A phenylalanine on a short strand near the end of the target chain stood out in this site, because side chains from a binder strand, helix and loop all gathered around its ring. The target was a co-chaperone DjlA N-terminal domain-containing protein from Burkholderiales, and the binder was a 70-residue minibinder. All interfaces were computer models, and the effects on binding were predicted from them rather than measured.

Target sequence: MRSYPANSPQAAARIVALTVVADGDIGDAETQWLDRLAVHEQLGLARHELHALLDIFCEDLLSSGQLKWADACPVDERTLAELMGEIQDPALRRKLLRLCVELAEVDARVDEGESIVLVAAVEHWGLHHEMFRPSSRN

Starting binder sequence: PKLVLSDDWFAPSFFRYIVKGAEKMGKYGVRPGERDHARSFMRFLTFLKDEVELKPADERTVTRTLALLQ

Here is the predicted structure of the unmutated complex.
């Protein structure tokens, strides 16, 4: 897999891509979901820049042999950790987690791959408080 | 003191997706290529079991899902 600068729009785009790639491709429906949520704007990219980055990611998946052995997640755990490690800014981490959840909600079905990505994000980025808060009776 | 799920809308959706995804992975037995991901789910579900105040139905689901992943 190629690498991008930490916290770059390019690195962030690949995190989003993990939730929408199926069988090394991003279908028309997923493309429309990305457009509807204005994901490119949230990442600071032109629409065509986001889509070009996603095409490159799919090409990298194919050339790396990742998809030949993929069951639920399009990348192995080592690559997933590397992709998550390119996002270090706390605000960007929260934004990406929210985007990934929103994209999963549009699908209306639970996908094992989406669940793996969400767990990886929370664990690698330490975002348990985004999900939970201290118990209170107030 | 235990943790509770946030009232934030995305936190309930996140919980639902994690638990359902883990159930799907373990439903017919964890496949060999999924062992690392299954361990990741088990670690997270154990955190929920030990640290989070869950509704009784969710607690039963987490316990059942952990058994499926083993």
């Amino acid at each position: 897999m190629r690498s991008y600068p930490a916290n770059s729009p390019q690195a962030a785009a690949r995190i989003v891509a993990l939730t929408v790639v199926a069988d090394g491709d991003i279908g028309d429906a997923e493309t429309q979901w990305l457009d509807r949520l204005a994901v490119h704007e949230q990442l600071g990219l032109a629409r065509h820049e986001l889509h070009a980055l996603l095409d490159i990611f799919c090409e990298d998946l194919l050339s790396s042999g990742q998809l030949k052995w993929a069951d639920a997640c399009p990348v192995d755990e080592r690559t997933l950790a590397e992709l998550m490690g390119e996002i270090q800014d706390p605000a960007l981490r929260r934004k990406l987690l929210r985007l990934c959840v929103e994209l999963a909600e549009v699908d209306a079905r639970v996908d094992e791959g989406e669940s793996i990505v969400l767990v990886a994000a929370v664990e690698h980025w330490g975002l348990h408080h985004e999900m939970f808060r201290p118990s209170s009776r107030n | 003191p235990k943790l509770v799920l946030s009232d934030d809308w995305f936190a309930p959706s996140f919980f639902r997706y994690i638990v359902k995804g883990a159930e799907k992975m373990g439903k017919y037995g964890v496949r060999p290529g999924e062992r690392d991901h299954a361990r990741s789910f088990m670690r997270f579900l154990t955190f929920l079991k030990d640290e989070v105040e869950l509704k009784p139905a969710d607690e039963r689901t987490v316990t059942r899902t952990l058994a499926l992943l083993q």

The binder's first strand paired with the target strand carrying that phenylalanine, Phe132. Its first helix lay across target Val101, Leu118 and Met131, and its second ran from target Glu77 past Val119 to Phe132. Each mutant was compared with the parent sequence, meaning the best design up to that point.

## F44L and L48P

Both substitutions fell in the binder's second helix, where Phe44 touched target Val119, Val122, His128 and Phe132, and Leu48 also met Phe132. The pair was predicted to diminish binding and was dropped. The mutant could not be placed reliably on the target. Proline probably disturbed the helix, though losing the ring may also have mattered.

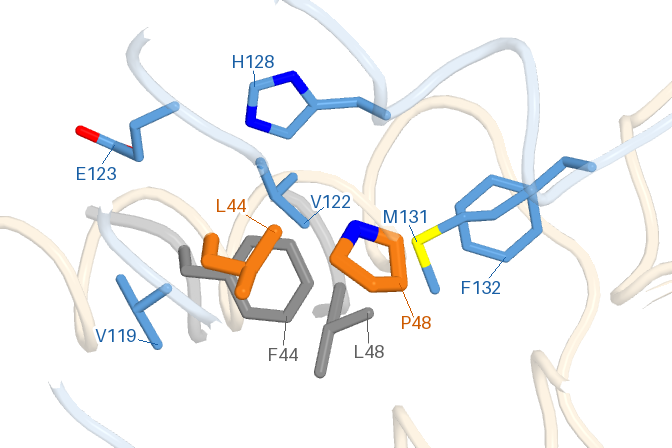
Binder F44L and L48P near target Val119, Val122, His128 and Phe132, with old side chains gray, new ones orange and target residues blue. Here and below, any dashes link polar atoms that lie close in one sampled model; only those that persist from model to model count as bonds in the text.

## K2E

Binder Lys2, just ahead of the first strand, shared a backbone hydrogen bond with target Ser135. Reversing its charge left predicted binding about the same, so the parent sequence stayed. Glu2 kept the bond, which did not involve the side chain.

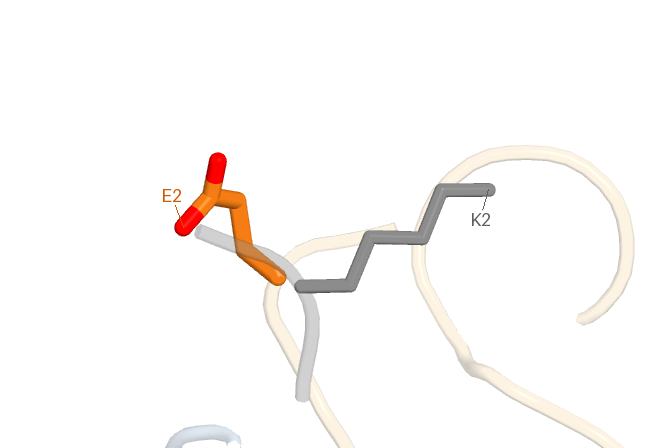
Binder K2E, with no target residue near enough to draw.

## S13K and H37F

Ser13, in the binder's first helix, hydrogen-bonded to target Glu105, while His37 in the second rested against target Cys73, Glu77 and Ile116. These substitutions made little difference to predicted binding and were not kept. Lys13 formed a salt bridge with Glu105, and Phe37 additionally reached target Asp76 and Leu80, but the extra contacts brought no evident advantage.

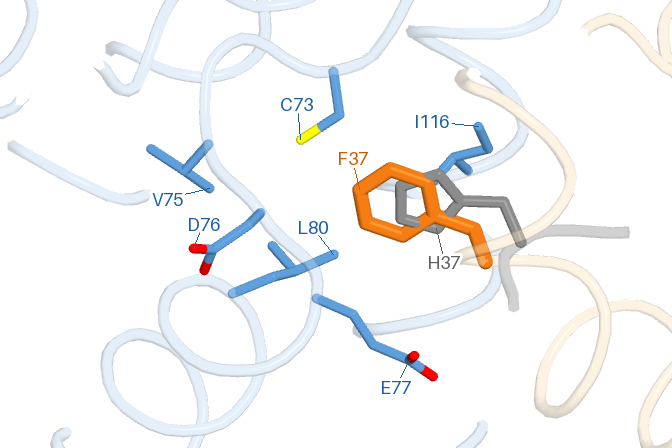
Binder H37F beside target Cys73, Asp76, Glu77, Leu80 and Ile116.

## K24L and F41T

Binder Lys24, in the first helix, bonded to the backbone of target Val110 and touched Glu112. Binder Phe41, in the second, covered target Ser115, Ile116 and Val119. Predicted binding held roughly steady, and the parent sequence was retained. Leu24 kept only the Glu112 contact, and Thr41 just grazed Val119. New hydrogen bonds from binder Ile18 and Glu34 may have offset the losses.

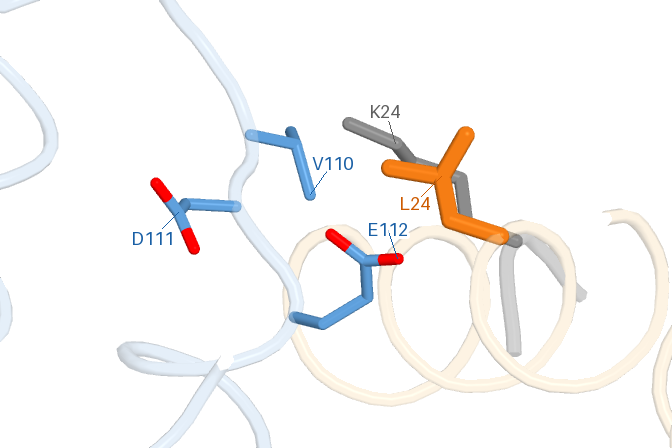
Binder K24L next to target Val110, Asp111 and Glu112.

## F44P and E53D

Binder Phe44 sat between the target's Val119–Val122 surface and Phe132, whereas binder Glu53, in a loop, only brushed target Ser135. This mutant was predicted to diminish binding and was set aside. No dependable model of the complex emerged. Proline was the likelier cause, since it removed both the aromatic ring and a backbone amide hydrogen used in helix formation.

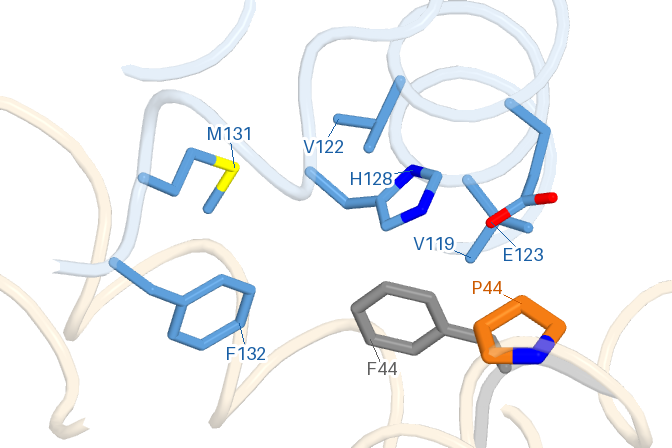
Binder F44P among target Val119, Val122, His128 and Phe132.

## F14E and L48F

From the binder's first helix, Phe14 contacted target Leu97, Val101, Leu118, Val122 and Met131, while binder Leu48 leaned on target Phe132. Replacing both was predicted to diminish binding, and neither change was carried forward. The bound arrangement was uncertain. Burying a carboxylate in so hydrophobic a patch would probably be costly, although a bulkier residue 48 could have contributed.

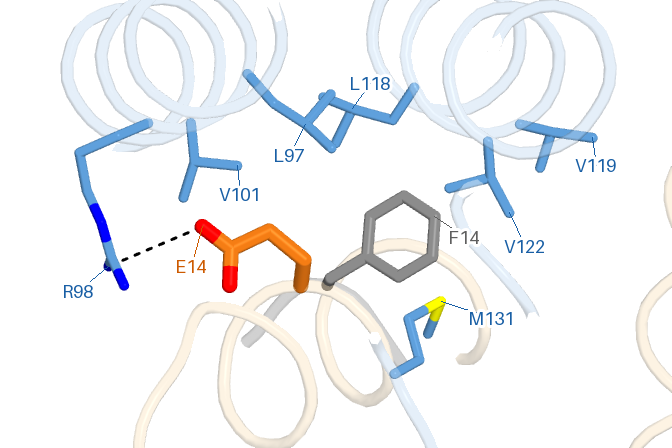
Binder F14E facing target Leu97, Val101, Leu118, Val122 and Met131.

## L5G and H37R

Leu5, on the binder strand, touched target Phe132, and binder His37 lay against target Cys73, Glu77 and Ile116. Binding was predicted to stay much as it was, leaving the parent sequence in place. Gly5 made no lasting contact, and binder Lys2 lost its backbone bond. Arg37 gained a hydrogen bond to the backbone of target Val75, which may have compensated.

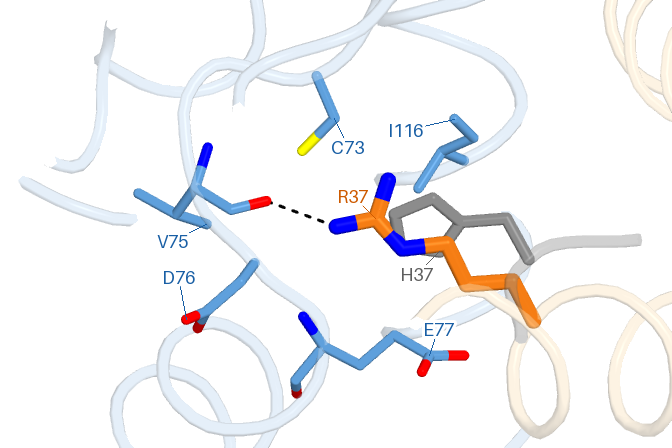
Binder H37R near target Cys73, Val75, Glu77 and Ile116.

## S6R and L48I

Binder Ser6, just past the strand, made a backbone hydrogen bond with target Met131, and binder Leu48 contacted target Phe132. The pair was essentially neutral for predicted binding and was not adopted. Arg6 preserved the bond and stretched along target Glu130 to Arg133. Ile48 still met Phe132, suggesting that a similar aliphatic side chain could serve there.

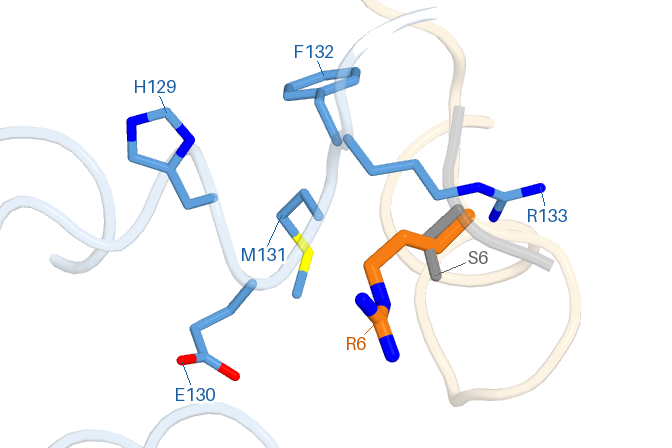
Binder S6R alongside target Glu130, Met131, Phe132 and Arg133.

## L5R and F47V

Binder Leu5 and Phe47 approached target Phe132 from the strand and second helix respectively, with Phe47 also touching target His128. Together the substitutions were predicted to diminish binding, so the parent sequence stood. The modelled placement was too uncertain to read contacts from, but both changes plausibly thinned the hydrophobic cover around Phe132.

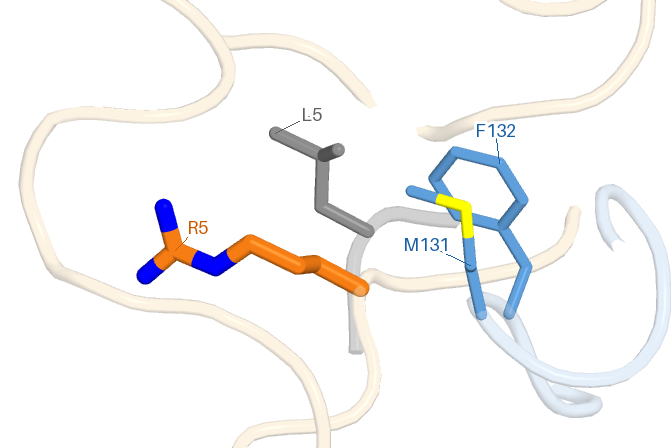
Binder L5R by target Met131 and Phe132.

## L3A and L48D

Leu3, on the binder strand, lay along target Phe132, Arg133 and Pro134, and binder Leu48 also bordered Phe132. This combination was predicted to diminish binding sharply and was discarded. It gave no trustworthy bound structure. Shortening one leucine while replacing the other with a charge probably spoiled the ring's nonpolar surroundings, but the two effects could not be separated.

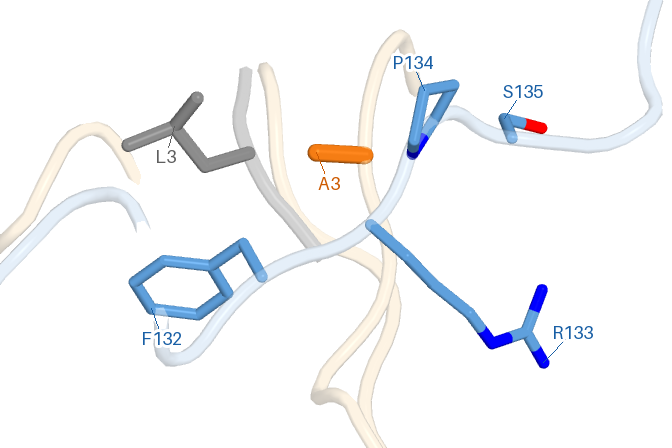
Binder L3A beside target Phe132, Arg133 and Pro134.

## F10V

Phe10, in the loop before the binder's first helix, pressed against target Leu97, Arg98 and Val101. This single substitution was predicted to boost binding greatly, and the mutant became the parent sequence. Val10 contacted target Arg98, Val101 and Met131, and neighbouring binder Trp9 now reached Met131 too. The smaller hydrophobic side chain may have let the loop settle more comfortably on this surface.

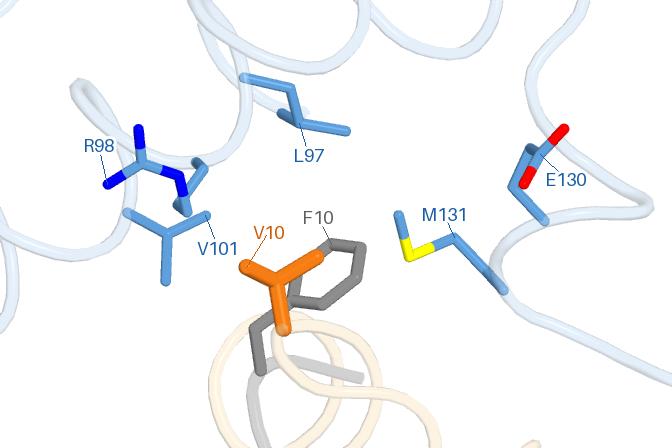
Binder F10V near target Leu97, Arg98, Val101 and Met131.

## Y17L and Y28R

Both tyrosines belonged to the binder's first helix. In the new parent sequence, Tyr17 touched target Ala104, Val110, Ser115 and Leu118 and hydrogen-bonded to Glu114 and the Asp111 backbone, while Tyr28 had no persistent partner. The pair was predicted to boost binding by a large margin, and both were carried forward.

Leu17 contacted target Ala104, Glu105 and Leu118, with its backbone bonded to Ser115, and Arg28 formed a salt bridge with target Glu112. Binder Asp7 and Asp8 also gained salt bridges, to target Arg133 and Arg98 respectively. Better charge pairing, an easier fit at position 17, or both could explain the gain.

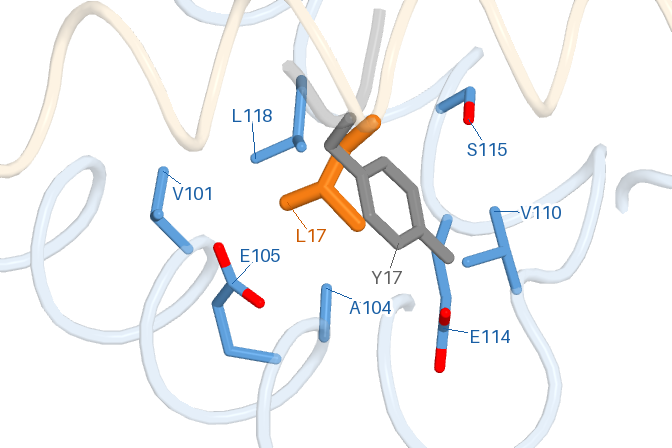
Binder Y17L among target Ala104, Glu105, Val110, Ser115 and Leu118.

## R28H and H37Y

Binder Arg28 paired with target Glu112, and binder His37 now hydrogen-bonded to target Glu77 and the Val75 backbone. Changing them was predicted to diminish binding, so both stayed as they were. His28 offered a hydrogen bond in place of the salt bridge. Tyr37 bonded to the backbones of target Val75 and Asp76 but lost Glu77, as did binder Ser40. Poorer pairing with either glutamate could have been responsible.

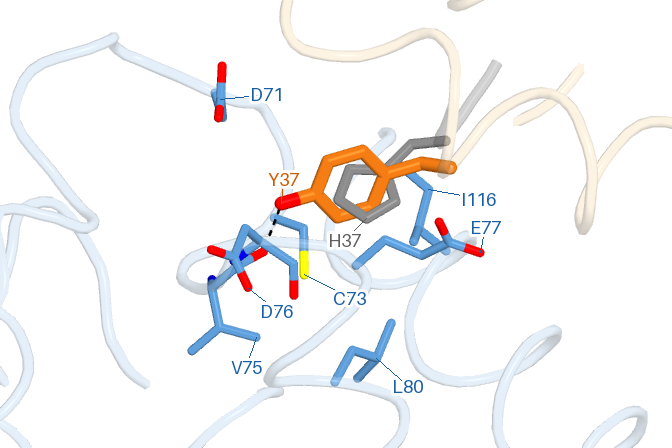
Binder H37Y near target Cys73, Val75, Asp76, Glu77 and Ile116.

## F47V

Binder Phe47 spanned target His128 and Phe132. On its own, valine here was predicted to diminish binding, and it was not kept. Val47 scarcely reached Phe132 and lost His128, while binder His37 shed its hydrogen bonds farther away. Valine was apparently too short to bridge the two rings, which may also partly explain the result with L5R and F47V.

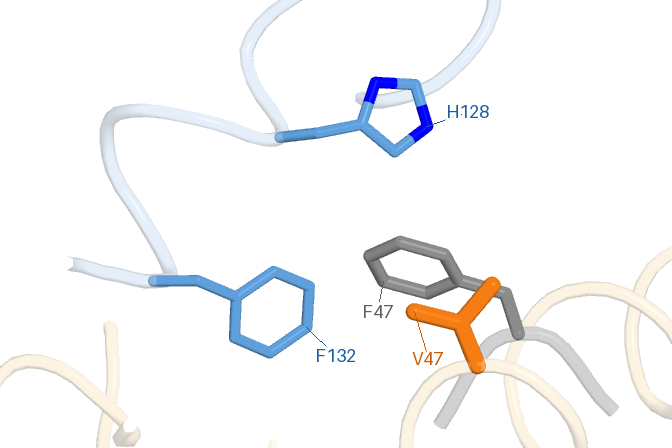
Binder F47V opposite target His128 and Phe132.

## K20A

Lys20, in the binder's first helix, rested on target Val110. Trimming it had no appreciable effect on predicted binding, and the parent sequence was unchanged. Ala20 still touched Val110, so the lysine's length and charge seemed to add little.

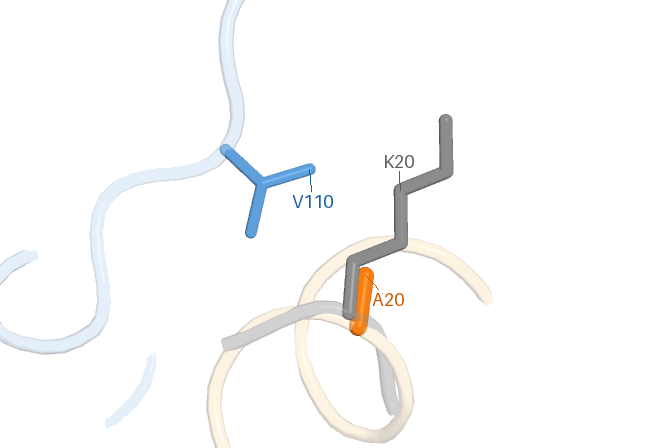
Binder K20A next to target Val110.

## D7E and R16K

Binder Asp7, in a loop, formed a salt bridge with target Arg133, and binder Arg16, in the first helix, formed one with target Glu105. Predicted binding was about level with the parent sequence, which was retained. Neither new side chain held a stable contact, and binder Asp8 lost its bridge as well. Binder Trp9 shifted to target Arg94, Leu97 and Glu130. Either that shift compensated or these bridges were worth little.

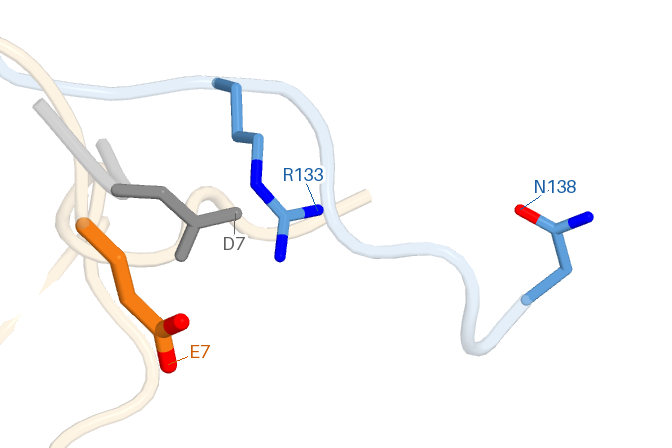
Binder D7E near target Arg133 and Asn138.

## F14V and L17H

In the parent sequence, binder Phe14 touched target Leu118, Val122 and Met131, and binder Leu17, a turn along, met target Ala104, Glu105 and Leu118. The two substitutions were predicted to boost binding and were both kept.

Val14 contacted target Leu97, Val101 and Met131. His17 reached target Val110 and Glu114 and added a side-chain hydrogen bond to Ser115. Binder Trp9 again moved to target Arg94, Leu97 and Glu130, and the bridges from binder Asp7 and Asp8 disappeared. Histidine may have suited its partly polar pocket while valine kept position 14 hydrophobic, but neither was tested alone.

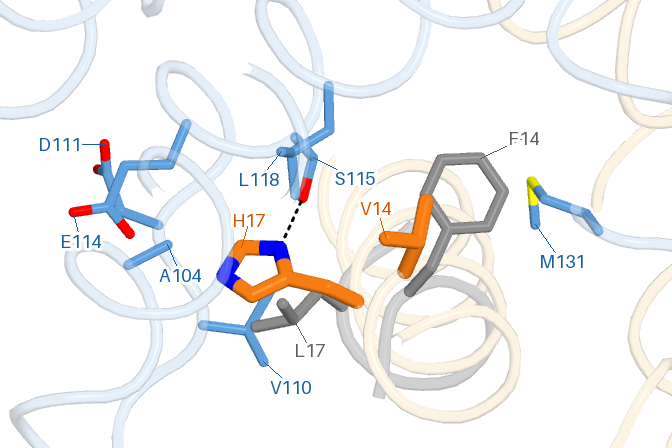
Binder L17H and F14V with target Ala104, Val110, Glu114, Ser115, Leu118 and Met131.

## What the target wanted

That mutant was the best design overall. It carried F10V, F14V, Y17H and Y28R relative to the start and was predicted to bind far better, with a confidently modelled interface.

Final binder sequence: PKLVLSDDWVAPSVFRHIVKGAEKMGKRGVRPGERDHARSFMRFLTFLKDEVELKPADERTVTRTLALLQ

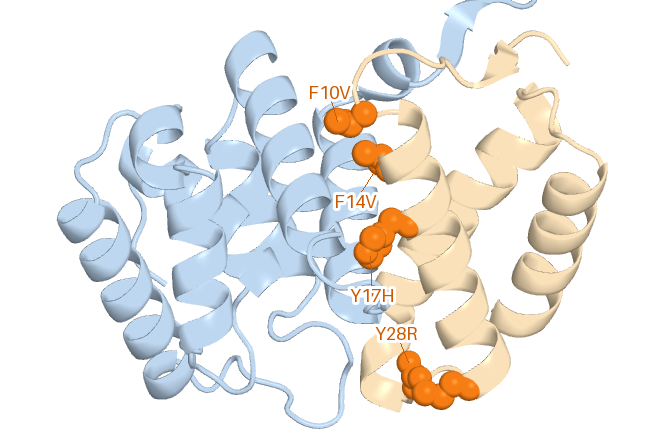
The final complex, with the target pale blue, the binder pale orange and side chains that differ from the start as orange spheres.

The predictions favored a binder strand paired backbone to backbone with the target around Arg133, and a hydrophobic collar around target Phe132 made from binder Leu3, Leu5, Phe44, Phe47, Leu48 and Val52. The case for a large ring was clearest at binder position 47, while position 48 accepted leucine or isoleucine.

Toward target Val101, they favored compact hydrophobic side chains: valine at binder position 10, and valine at 14 when accompanied by a hydrogen-bonding histidine at 17. The best designs also set binder Arg28 against target Glu112, although its effect was never isolated. Binder positions 2, 7, 16 and 20 appeared tolerant.

The predictions argued against shrinking binder Phe47. On the evidence of paired substitutions, they also disfavored proline in the binder's second helix and charged side chains at its hydrophobic positions 5, 14 and 48.